# Fitting a helical minibinder to a chalcone isomerase domain-containing protein

An exposed aromatic ring and an arginine ask for different things: one is best covered by nonpolar atoms, while the other needs water or a polar partner. The site on this target, a chalcone isomerase domain-containing protein from Roseobacteraceae, presented both close together. The structures and binding effects described here may be plausible, but all were computed and none was measured.

Target sequence: MPKILPLALATLMALPALPAWAEKGMNVISSAVPQAAARGEVTMRWYGFPLYDATLFTPAGAQFDWQNPVALRLIYARTIKQDAFLTATMAELERIEGKRADHPQIARKLEPCYRNASAGDHFIAQSISANQVTLWFNGIKTCDLRHTQIRERFLGIWLSDQSRSARLSKRLRGE

Starting binder, 78 residues: MSEERFEILTKIFKELHEIYLRDFKDAEDLTDDEINEKMAEAREKLFDKYGYEKEKKFDSVIFDFVIYFEIYLDDSDQ

Modelled complex:
């Protein structure tokens, strides 16, 4: 059942088609992750409500490693406002690492990175080094987030065993 | 949303959270899909139990509430 294929096929037939790999941000993912391939994919649900689909991309689909480039794509199932993204991010960061003096600075840096999302929209977070994450909304860069250890602190919200669901994080890492 | 509706949703989702912690958080015999289906069933039964009348914009309203509930009422495992 090609739920995406008919749309991609129609796009290819009707206008200068974006390559199929550019759909849902693959061109962005490939720019940071060499030979990017999906390593794991989950649907996040809260109390049975689908929130988003998450896919981790690693170089050549290799085993997840914080030392390597990674990209995380979130495709939202519903409308989420910018302030909800920020509030949820800072709440998860505090739950994982406790209160820290730099959280207000992280929040100020993150706020302009977020957008109001509608169903079908996507964010991509890419990281090639420990102190950097680049955020993209629907293929448009929204920020280069630079902060001490931000790769692990930010992406760990989804990828670490201290995440909200260690089971889903393990699946997302393809383990 | 009205204060009354907010209080009803808070009660519903507190009960849902307790069900999750009791029955599903550490379940090894269920897949994630099975857990999510059972949670959705429990949710709908609780809406019926408390007579929560769904609004025309229910998905938007309930999702904003669920985000608020997870952020402020999440126990971080108590």

The binder's three helices converged on the target's Trp46, Tyr47 and Phe49, which ran through a strand and loop. Around them lay the target's Arg45, Arg78, Arg164, Arg167 and Arg171, and a helix bearing Ala84, Thr87, Ala88 and Ala91.

A script chose the mutations, and each step was compared with the working design, meaning the best one up to then. Throughout, mutated residues are the binder's, and the partners they touch are the target's.

## Step 1: Ala27 to Val, Asn36 to Gln

Loop residue Ala27 made a backbone hydrogen bond to Arg167, and Asn36 on helix 2 rested against Arg45. The variant's predicted affinity was seemingly higher than that of the start, and it became the working design.

Val27 kept the backbone bond. Gln36 still lay against Arg45 but also reached Gly48 and hydrogen-bonded to its backbone, while the binder's Asp33 gained a salt bridge to Arg45. Glutamine's extra reach may have helped, though neither mutation was tested alone.

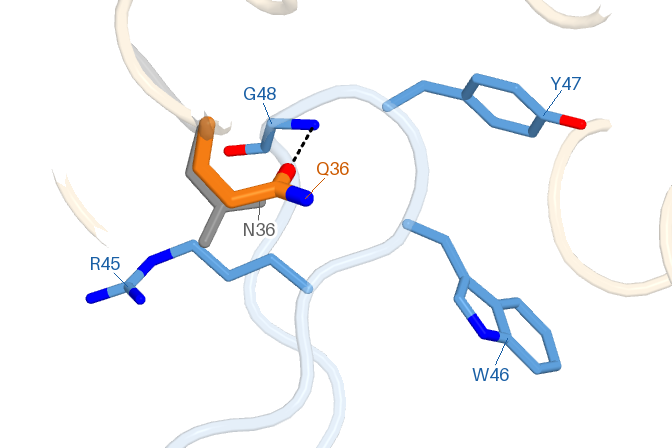
Asn36 to Gln beside target Arg45, Trp46, Tyr47 and Gly48, with the old side chain gray, the new one orange and the target's residues blue. Only one of the repeated predictions is pictured each time, with dashes for its possible hydrogen bonds; the discussion ignores those that don't recur across predictions.

## Step 2: Glu37 to Asp

Glu37 on helix 2 had no lasting contact with the target. With Asp there, modelled binding probably improved, and the mutation was kept.

Asp37 formed a salt bridge with Arg45, and the binder's Gln36 added a hydrogen bond to that arginine's backbone. The charge was unchanged, so the shorter side chain presumably placed it better.

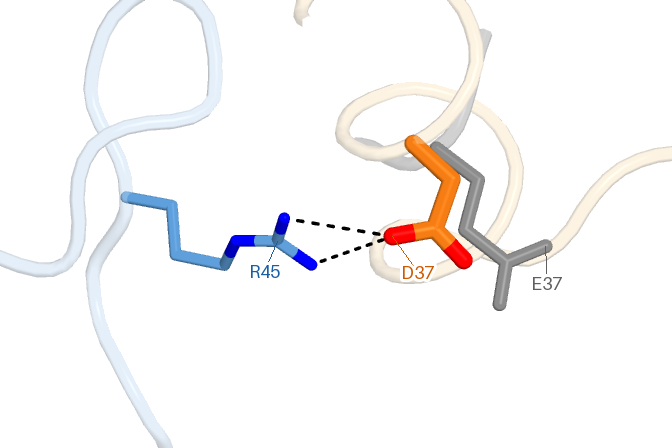
Glu37 to Asp, with target Arg45.

## Step 3: Phe13 to Glu, Asp32 to Gln, Met39 to Leu, Phe63 to Tyr

Phe13 on helix 1 covered Tyr47 and Phe49. On helix 2, Asp32 paired with Arg167 and touched Leu168, and Met39 leaned on Tyr47. Phe63 on helix 3 lay against Leu51, Arg78 and Ile80. Predicted affinity was severely compromised, and the set was discarded.

No reliable binding arrangement emerged. Putting a carboxylate against aromatic rings at position 13 looked costly, but any of the four mutations could have contributed.

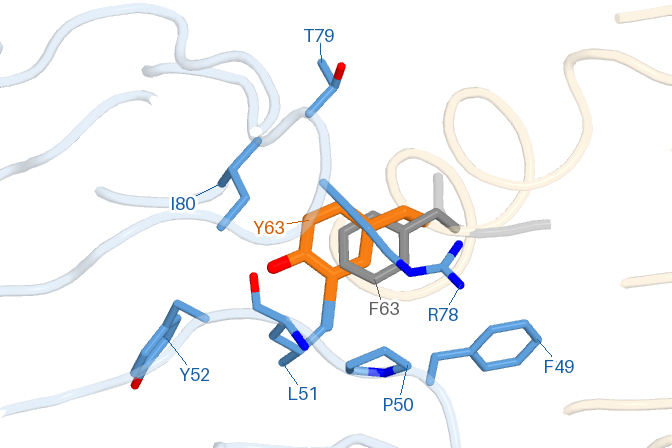
Phe63 to Tyr, with target residues including Phe49, Leu51, Arg78 and Ile80.

## Step 4: Asp64 to Asn, Glu70 to Val

Both sat on helix 3. Asp64 grazed Thr79, while Glu70 packed against Trp46 and Tyr47, hydrogen-bonded to Tyr47 and paired with Arg164. Predicted affinity seemed about the same, so the working design stood.

Asn64 remained marginal. Val70 kept the packing but lost both polar interactions, and the binder's Ile67 and Tyr68 picked up contacts with Trp46 and with Asp83 and Ala84, respectively. Those gains may have offset the loss, or Glu70's polar contacts may have been worth little.

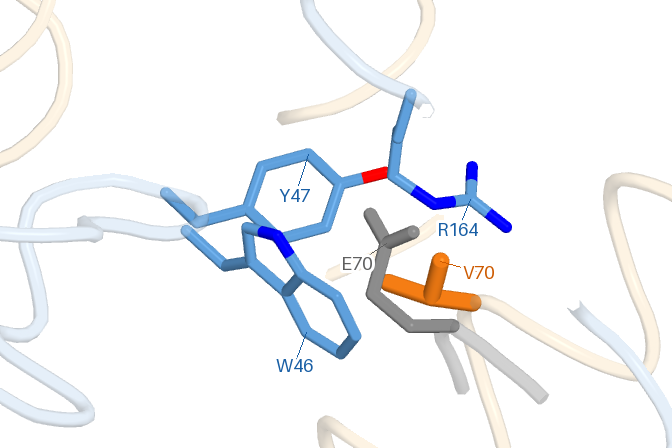
Glu70 to Val, with target Trp46, Tyr47 and Arg164.

## Step 5: Arg5 to Asp, Asp32 to Glu, Asp33 to Glu, Asp64 to Glu

Arg5 on helix 1 made no steady contact. Asp32 engaged Arg167 and Leu168, Asp33 only brushed Arg45 and Arg171, and Asp64 brushed Thr79. Binding probably strengthened in the model, and all four were carried forward.

Glu32 kept the Arg167 salt bridge and Glu33 made one with Arg45, while Asp5 and Glu64 did little directly. The binder's Phe13 and Phe65 gained packing on Trp46, although its Val66 and Phe69 lost aromatic contacts. Longer acids and a more negative binder plausibly suited this arginine-rich surface, but their shares could not be separated.

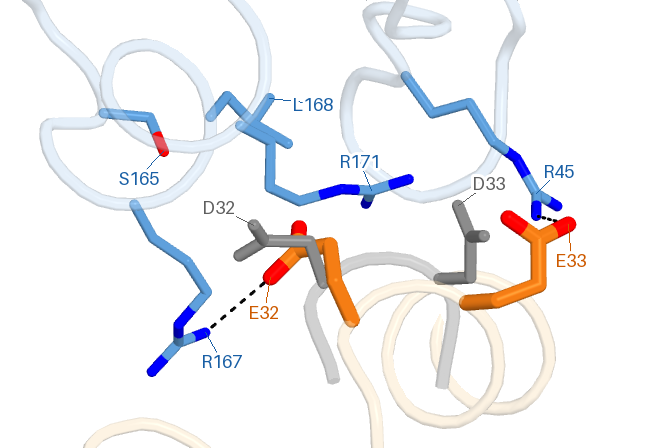
Asp32 to Glu and Asp33 to Glu, with target Arg45, Ser165, Arg167, Leu168 and Arg171.

## Step 6: Ser60 to Asp

Ser60 on helix 3 had no regular partner on the target. Affinity was predicted to improve, and Asp60 joined the working design.

The new side chain only skimmed Thr79. Elsewhere, the binder's Glu33 gained a salt bridge to Arg171, and its Gln36 recovered a bond to the Arg45 backbone that had lapsed in step 5. The local contact explained little, though attraction to the target's nearby Arg78 was a possibility.

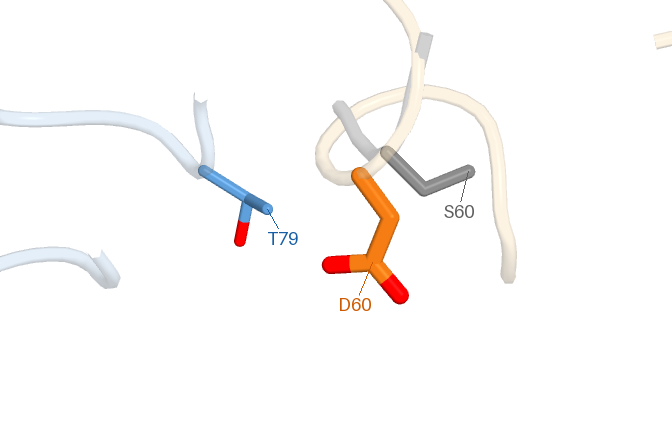
Ser60 to Asp, with target Thr79.

## Step 7: Met39 to Leu, Tyr68 to Phe

Met39 rested on Tyr47, and Tyr68 on helix 3 had no stable contact. The variant's computed affinity appeared higher, and both mutations were retained.

Leu39 still packed on Tyr47, Phe68 remained without a steady partner, and the binder's Asp60 now hydrogen-bonded to Thr79. These contacts offered no clear explanation, although leucine is less flexible than methionine and may have been cheaper to hold in place. Leu39 was evidently tolerable, which shifted suspicion in step 3 to the other mutations.

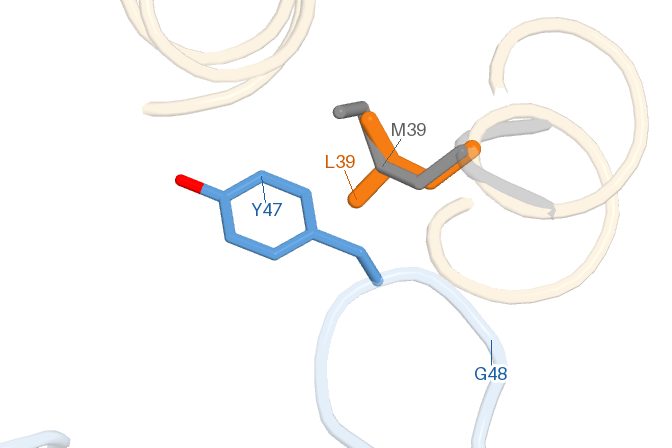
Met39 to Leu, with target Tyr47 and Gly48.

## Step 8: His17 to Tyr, Ile71 to Val

His17 on helix 1 hydrogen-bonded to Tyr47, and Ile71 on helix 3 packed against Ala91. Modelled binding probably deteriorated a great deal, and the pair was rejected.

Tyr17 scarcely touched Tyr47, and Val71 only grazed Thr87 and Ala91. The binder's Phe13 also lost its contact with Trp46. A larger ring at one position and a shorter side chain at the other could each have spoiled the fit.

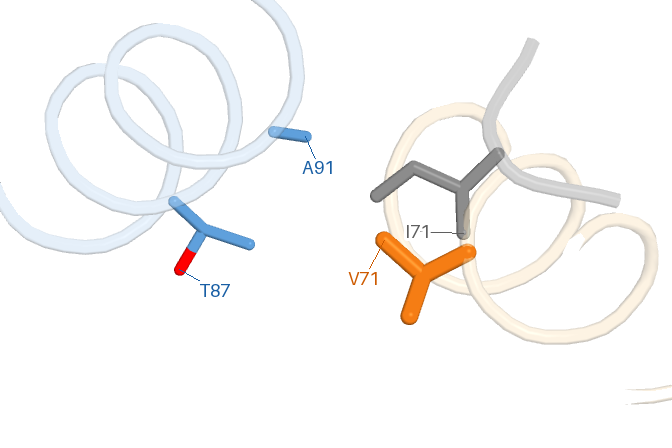
Ile71 to Val, with target Thr87 and Ala91.

## Step 9: Leu16 to Trp, Val27 to Gln

Leu16 on helix 1 packed against Tyr47, and Val27 made its backbone bond to Arg167. Predicted affinity was badly compromised, so neither was kept.

The variant could not be placed on the target with confidence. Tryptophan may have been too bulky beside Tyr47, and glutamine may have unsettled the binder's loop.

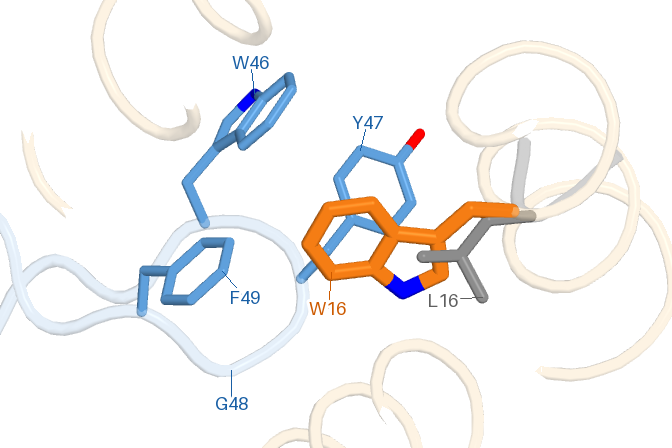
Leu16 to Trp, with the variant laid onto the earlier design's pose beside target Trp46, Tyr47, Gly48 and Phe49.

## Step 10: His17 to Tyr

Here His17, with its hydrogen bond to Tyr47, was changed by itself. Predicted affinity was seemingly far lower, and histidine stayed.

Tyr17 packed on Tyr47 without the hydrogen bond. Contacts around it rearranged, with the binder's Phe13 and Phe65 both leaving Trp46, which suggested that the larger ring disturbed its neighbours. This mutation could have accounted for step 8 on its own, leaving the effect of Val71 unknown.

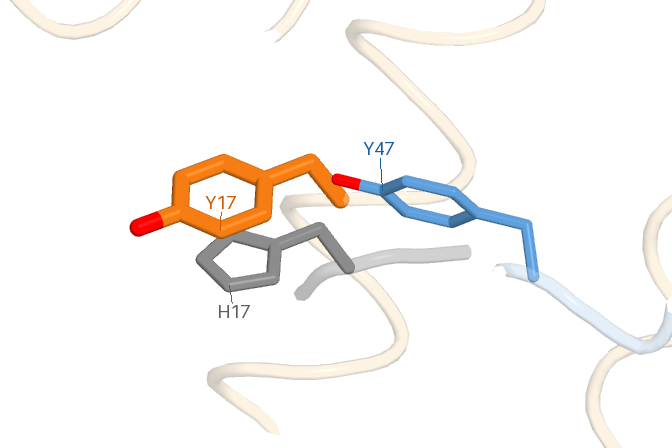
His17 to Tyr, with target Tyr47.

## Step 11: Phe13 to Ile, Phe63 to Arg

Phe13 spanned Trp46, Tyr47 and Phe49, while Phe63 sat on Leu51 and Ile80. In the prediction, binding probably weakened sharply, and the variant was dropped.

Ile13 reached only Trp46, and Arg63 made just glancing contact with Thr79 and Ile80. Both nonpolar patches lost cover, and a positive charge near the target's Arg78 and Lys81 was likely unwelcome too.

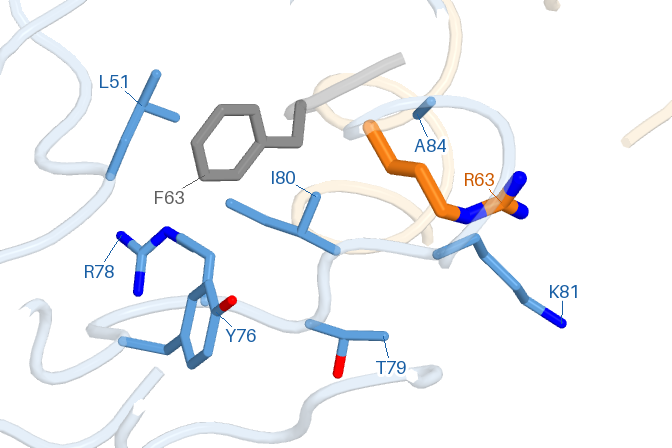
Phe63 to Arg, with target residues including Leu51, Arg78, Thr79, Ile80 and Lys81.

## Step 12: Phe13 to Ile, Leu30 to Glu

Phe13 again started out across the aromatic cluster, and loop residue Leu30 lightly touched Arg167. Computed affinity was heavily compromised, leaving the working design unchanged.

Ile13 packed on Trp46 and Tyr47 but missed Phe49. Glu30 found no steady partner despite the nearby arginine, and the binder's Val27 lost its bond to Arg167. Every replacement of Phe13 had accompanied a large predicted loss, suggesting that its broad ring mattered, though it was never changed alone.

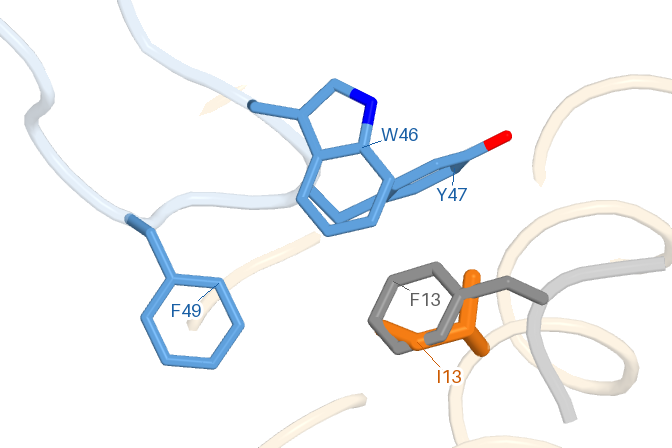
Phe13 to Ile, with target Trp46, Tyr47 and Phe49.

## Step 13: Val27 to Asn

Val27 held Arg167 through a backbone hydrogen bond. The variant's modelled affinity seemed lower, so valine remained.

Asn27 hardly touched Arg167, and the binder's Asp60 lost its bond to Thr79. Alanine and valine had both supported the backbone bond, whereas neither amide variant had shown it. A small nonpolar side chain may therefore have helped shape the loop.

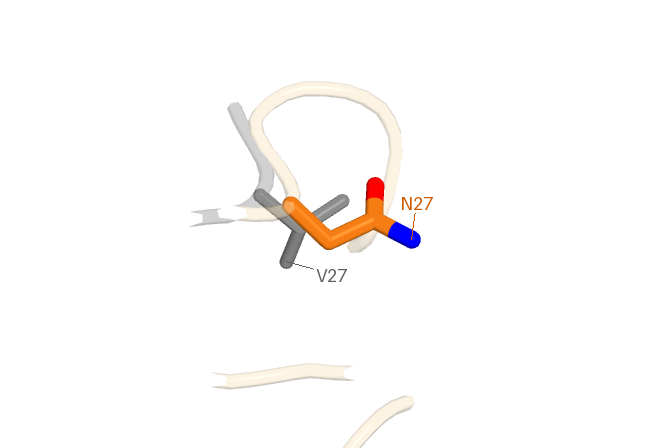
Val27 to Asn, with no target residue close enough to be drawn.

## Step 14: His17 to Tyr, Ile67 to Met, Asp75 to Arg

His17 bonded to Tyr47. On helix 3, Ile67 lay against Ala84 and Ala88, and Asp75 had no steady contact. Predicted binding probably suffered greatly, and the set was not adopted.

Tyr17 only brushed Tyr47, Met67 kept Ala84, and Arg75 found no partner. The binder's Phe13 came away from Trp46 and Tyr47. Since Tyr17 alone had produced a large predicted loss, this step said little about its companions.

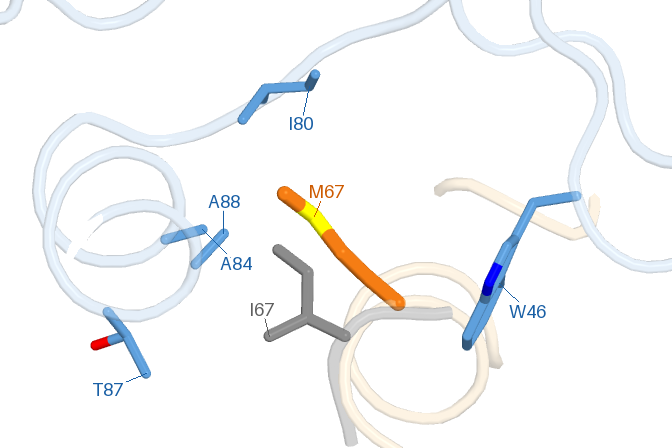
Ile67 to Met, with target Trp46, Ile80, Ala84, Thr87 and Ala88.

## Step 15: Arg43 to Gln

Arg43 on helix 2 hydrogen-bonded to the Tyr47 backbone and lay against Phe49. Affinity was predicted to be much reduced, and arginine was retained.

Gln43 preserved both interactions, so the local contacts did not explain the drop. Arginine's flat, charged tip can interact favorably with an aromatic ring, which an amide may have imitated poorly. The binder's Gln36 and Asp60 also lost hydrogen bonds, to Arg45 and Thr79 respectively.

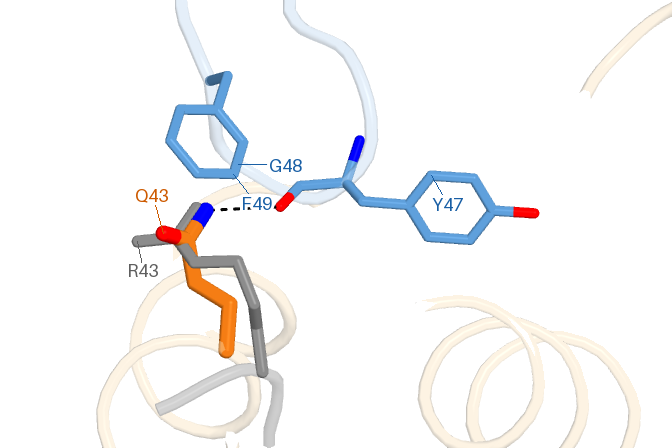
Arg43 to Gln, with target Tyr47, Gly48 and Phe49.

## Step 16: Glu32 to Tyr, Phe65 to Trp

At this point Glu32 packed against Leu168, and Phe65 on helix 3 against Trp46. Computed affinity was apparently lower, and both were set aside.

Each larger ring kept the earlier packing, and Tyr32 added a hydrogen bond to the Arg45 backbone. However, the binder's Gln36 lost its own bond to that backbone, and its Asp74 lost a salt bridge to Arg164. Crowding, or the removal of an acid among arginines, could have been responsible.

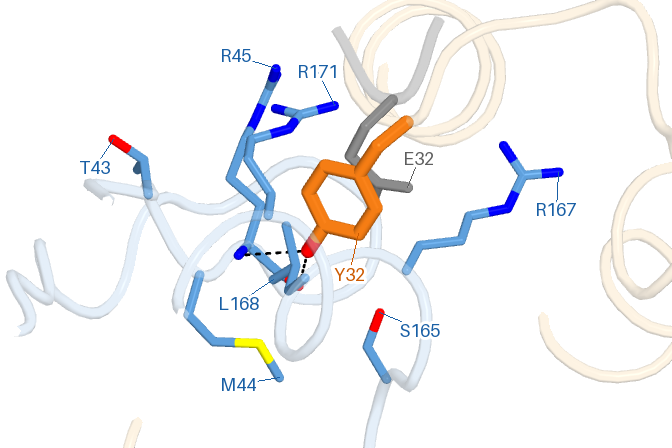
Glu32 to Tyr, with target residues including Arg45, Arg167, Leu168 and Arg171.

## Step 17: Val66 to Phe, Ile67 to Met, Asp75 to Arg

All three lay on helix 3, where Val66 touched Trp46 and Leu51, Ile67 touched Ala84 and Ala88, and Asp75 had no steady partner. Modelled binding probably improved, and this became the working design.

Phe66 packed on Trp46 and Phe49, Met67 bridged Trp46 and Ala84, and Arg75 grazed Ala91 and Glu94. The binder's Tyr20 also reached Tyr47. Fuller cover of the aromatic cluster was a plausible cause, though no mutation was isolated. The binder's His17 lost its bond to Tyr47 here, so the trouble with Tyr17 had probably involved more than that bond.

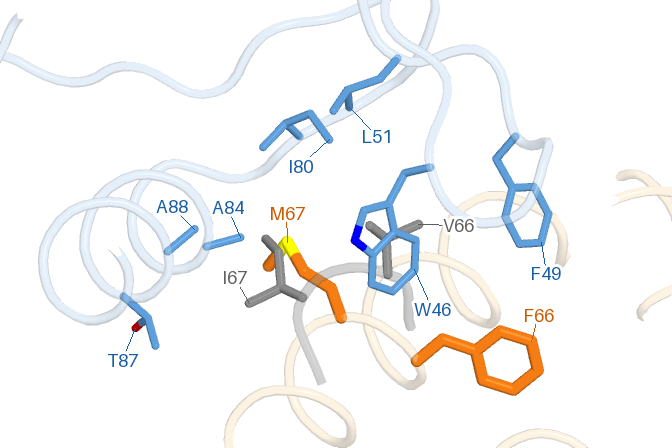
Ile67 to Met and Val66 to Phe, with target residues including Trp46, Phe49, Leu51 and Ala84.

## Step 18: Glu33 to Gln, Glu70 to His

Glu33 made a backbone hydrogen bond to Arg45 and a salt bridge to Arg171. Glu70 packed on Trp46 and Tyr47, bonded to Tyr47 and paired with Arg164. Predicted affinity was strongly compromised, and the pair was rejected.

Gln33 barely reached Arg45, while His70 kept its aromatic contacts and hydrogen bond but lost the salt bridge. Losing that bridge had been tolerated in step 4, so suspicion fell on the missing charge at 33 or on the histidine ring at 70.

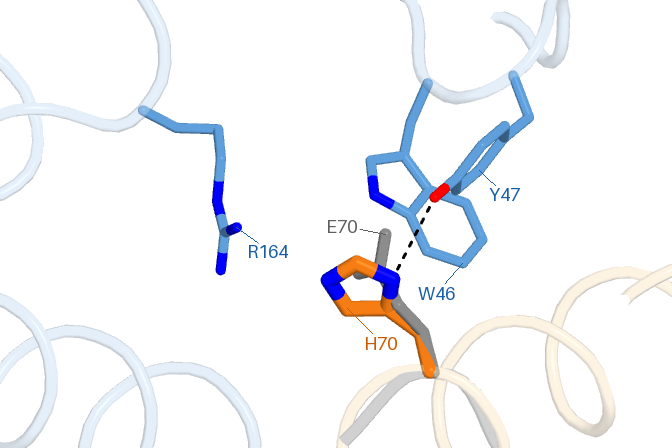
Glu70 to His, with target Trp46, Tyr47 and Arg164.

## The final design and what the target favored

The best design came from step 17 and carried the mutations of steps 1, 2, 5, 6, 7 and 17. It was predicted to bind far better than the start, with a confidently modelled interface.

Final binder: MSEEDFEILTKIFKELHEIYLRDFKDVEDLTEEEIQDKLAEAREKLFDKYGYEKEKKFDDVIFEFFMFFEIYLDRSDQ

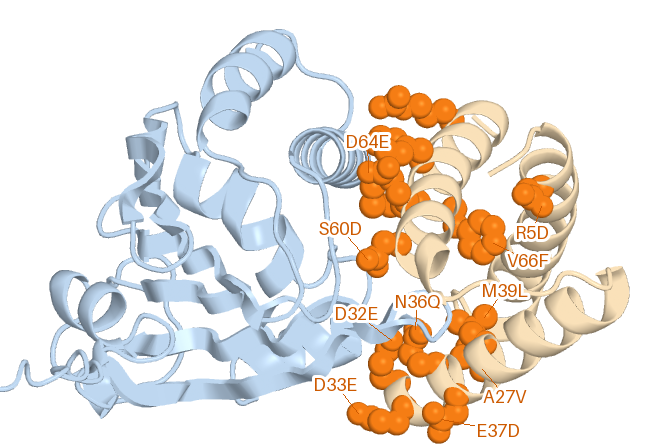
The whole final complex, with the target pale blue, the binder pale orange and the side chains that differ from the start as orange spheres.

The predictions favored close, largely nonpolar cover for the target's Trp46, Tyr47 and Phe49. The binder supplied it with phenylalanines at 13, 63 and 66, leucines at 16 and 39, Tyr20, Met67 and the stem of Glu70. Its Met67, Phe68 and Ile71 also covered the target helix from Asp83 to Ala91.

Around that core, they favored acids facing the target's arginines: binder Asp37 for Arg45, Glu33 for Arg171, Asp60 for Arg78 and, less critically, Glu70 for Arg164. The exposed target backbone from Arg45 to Gly48 suited long hydrogen-bonding side chains, namely the binder's Gln36 and Arg43. A small nonpolar residue at binder position 27 went with a backbone bond to the target's Arg167.

The clearest things to avoid, each predicted to weaken binding by itself, were tyrosine at binder position 17, glutamine at 43 and asparagine at 27. Combined mutations also argued, less directly, against replacing the binder's Phe13 or Phe63, putting tryptophan at 16, or removing the acids at 32 and 33.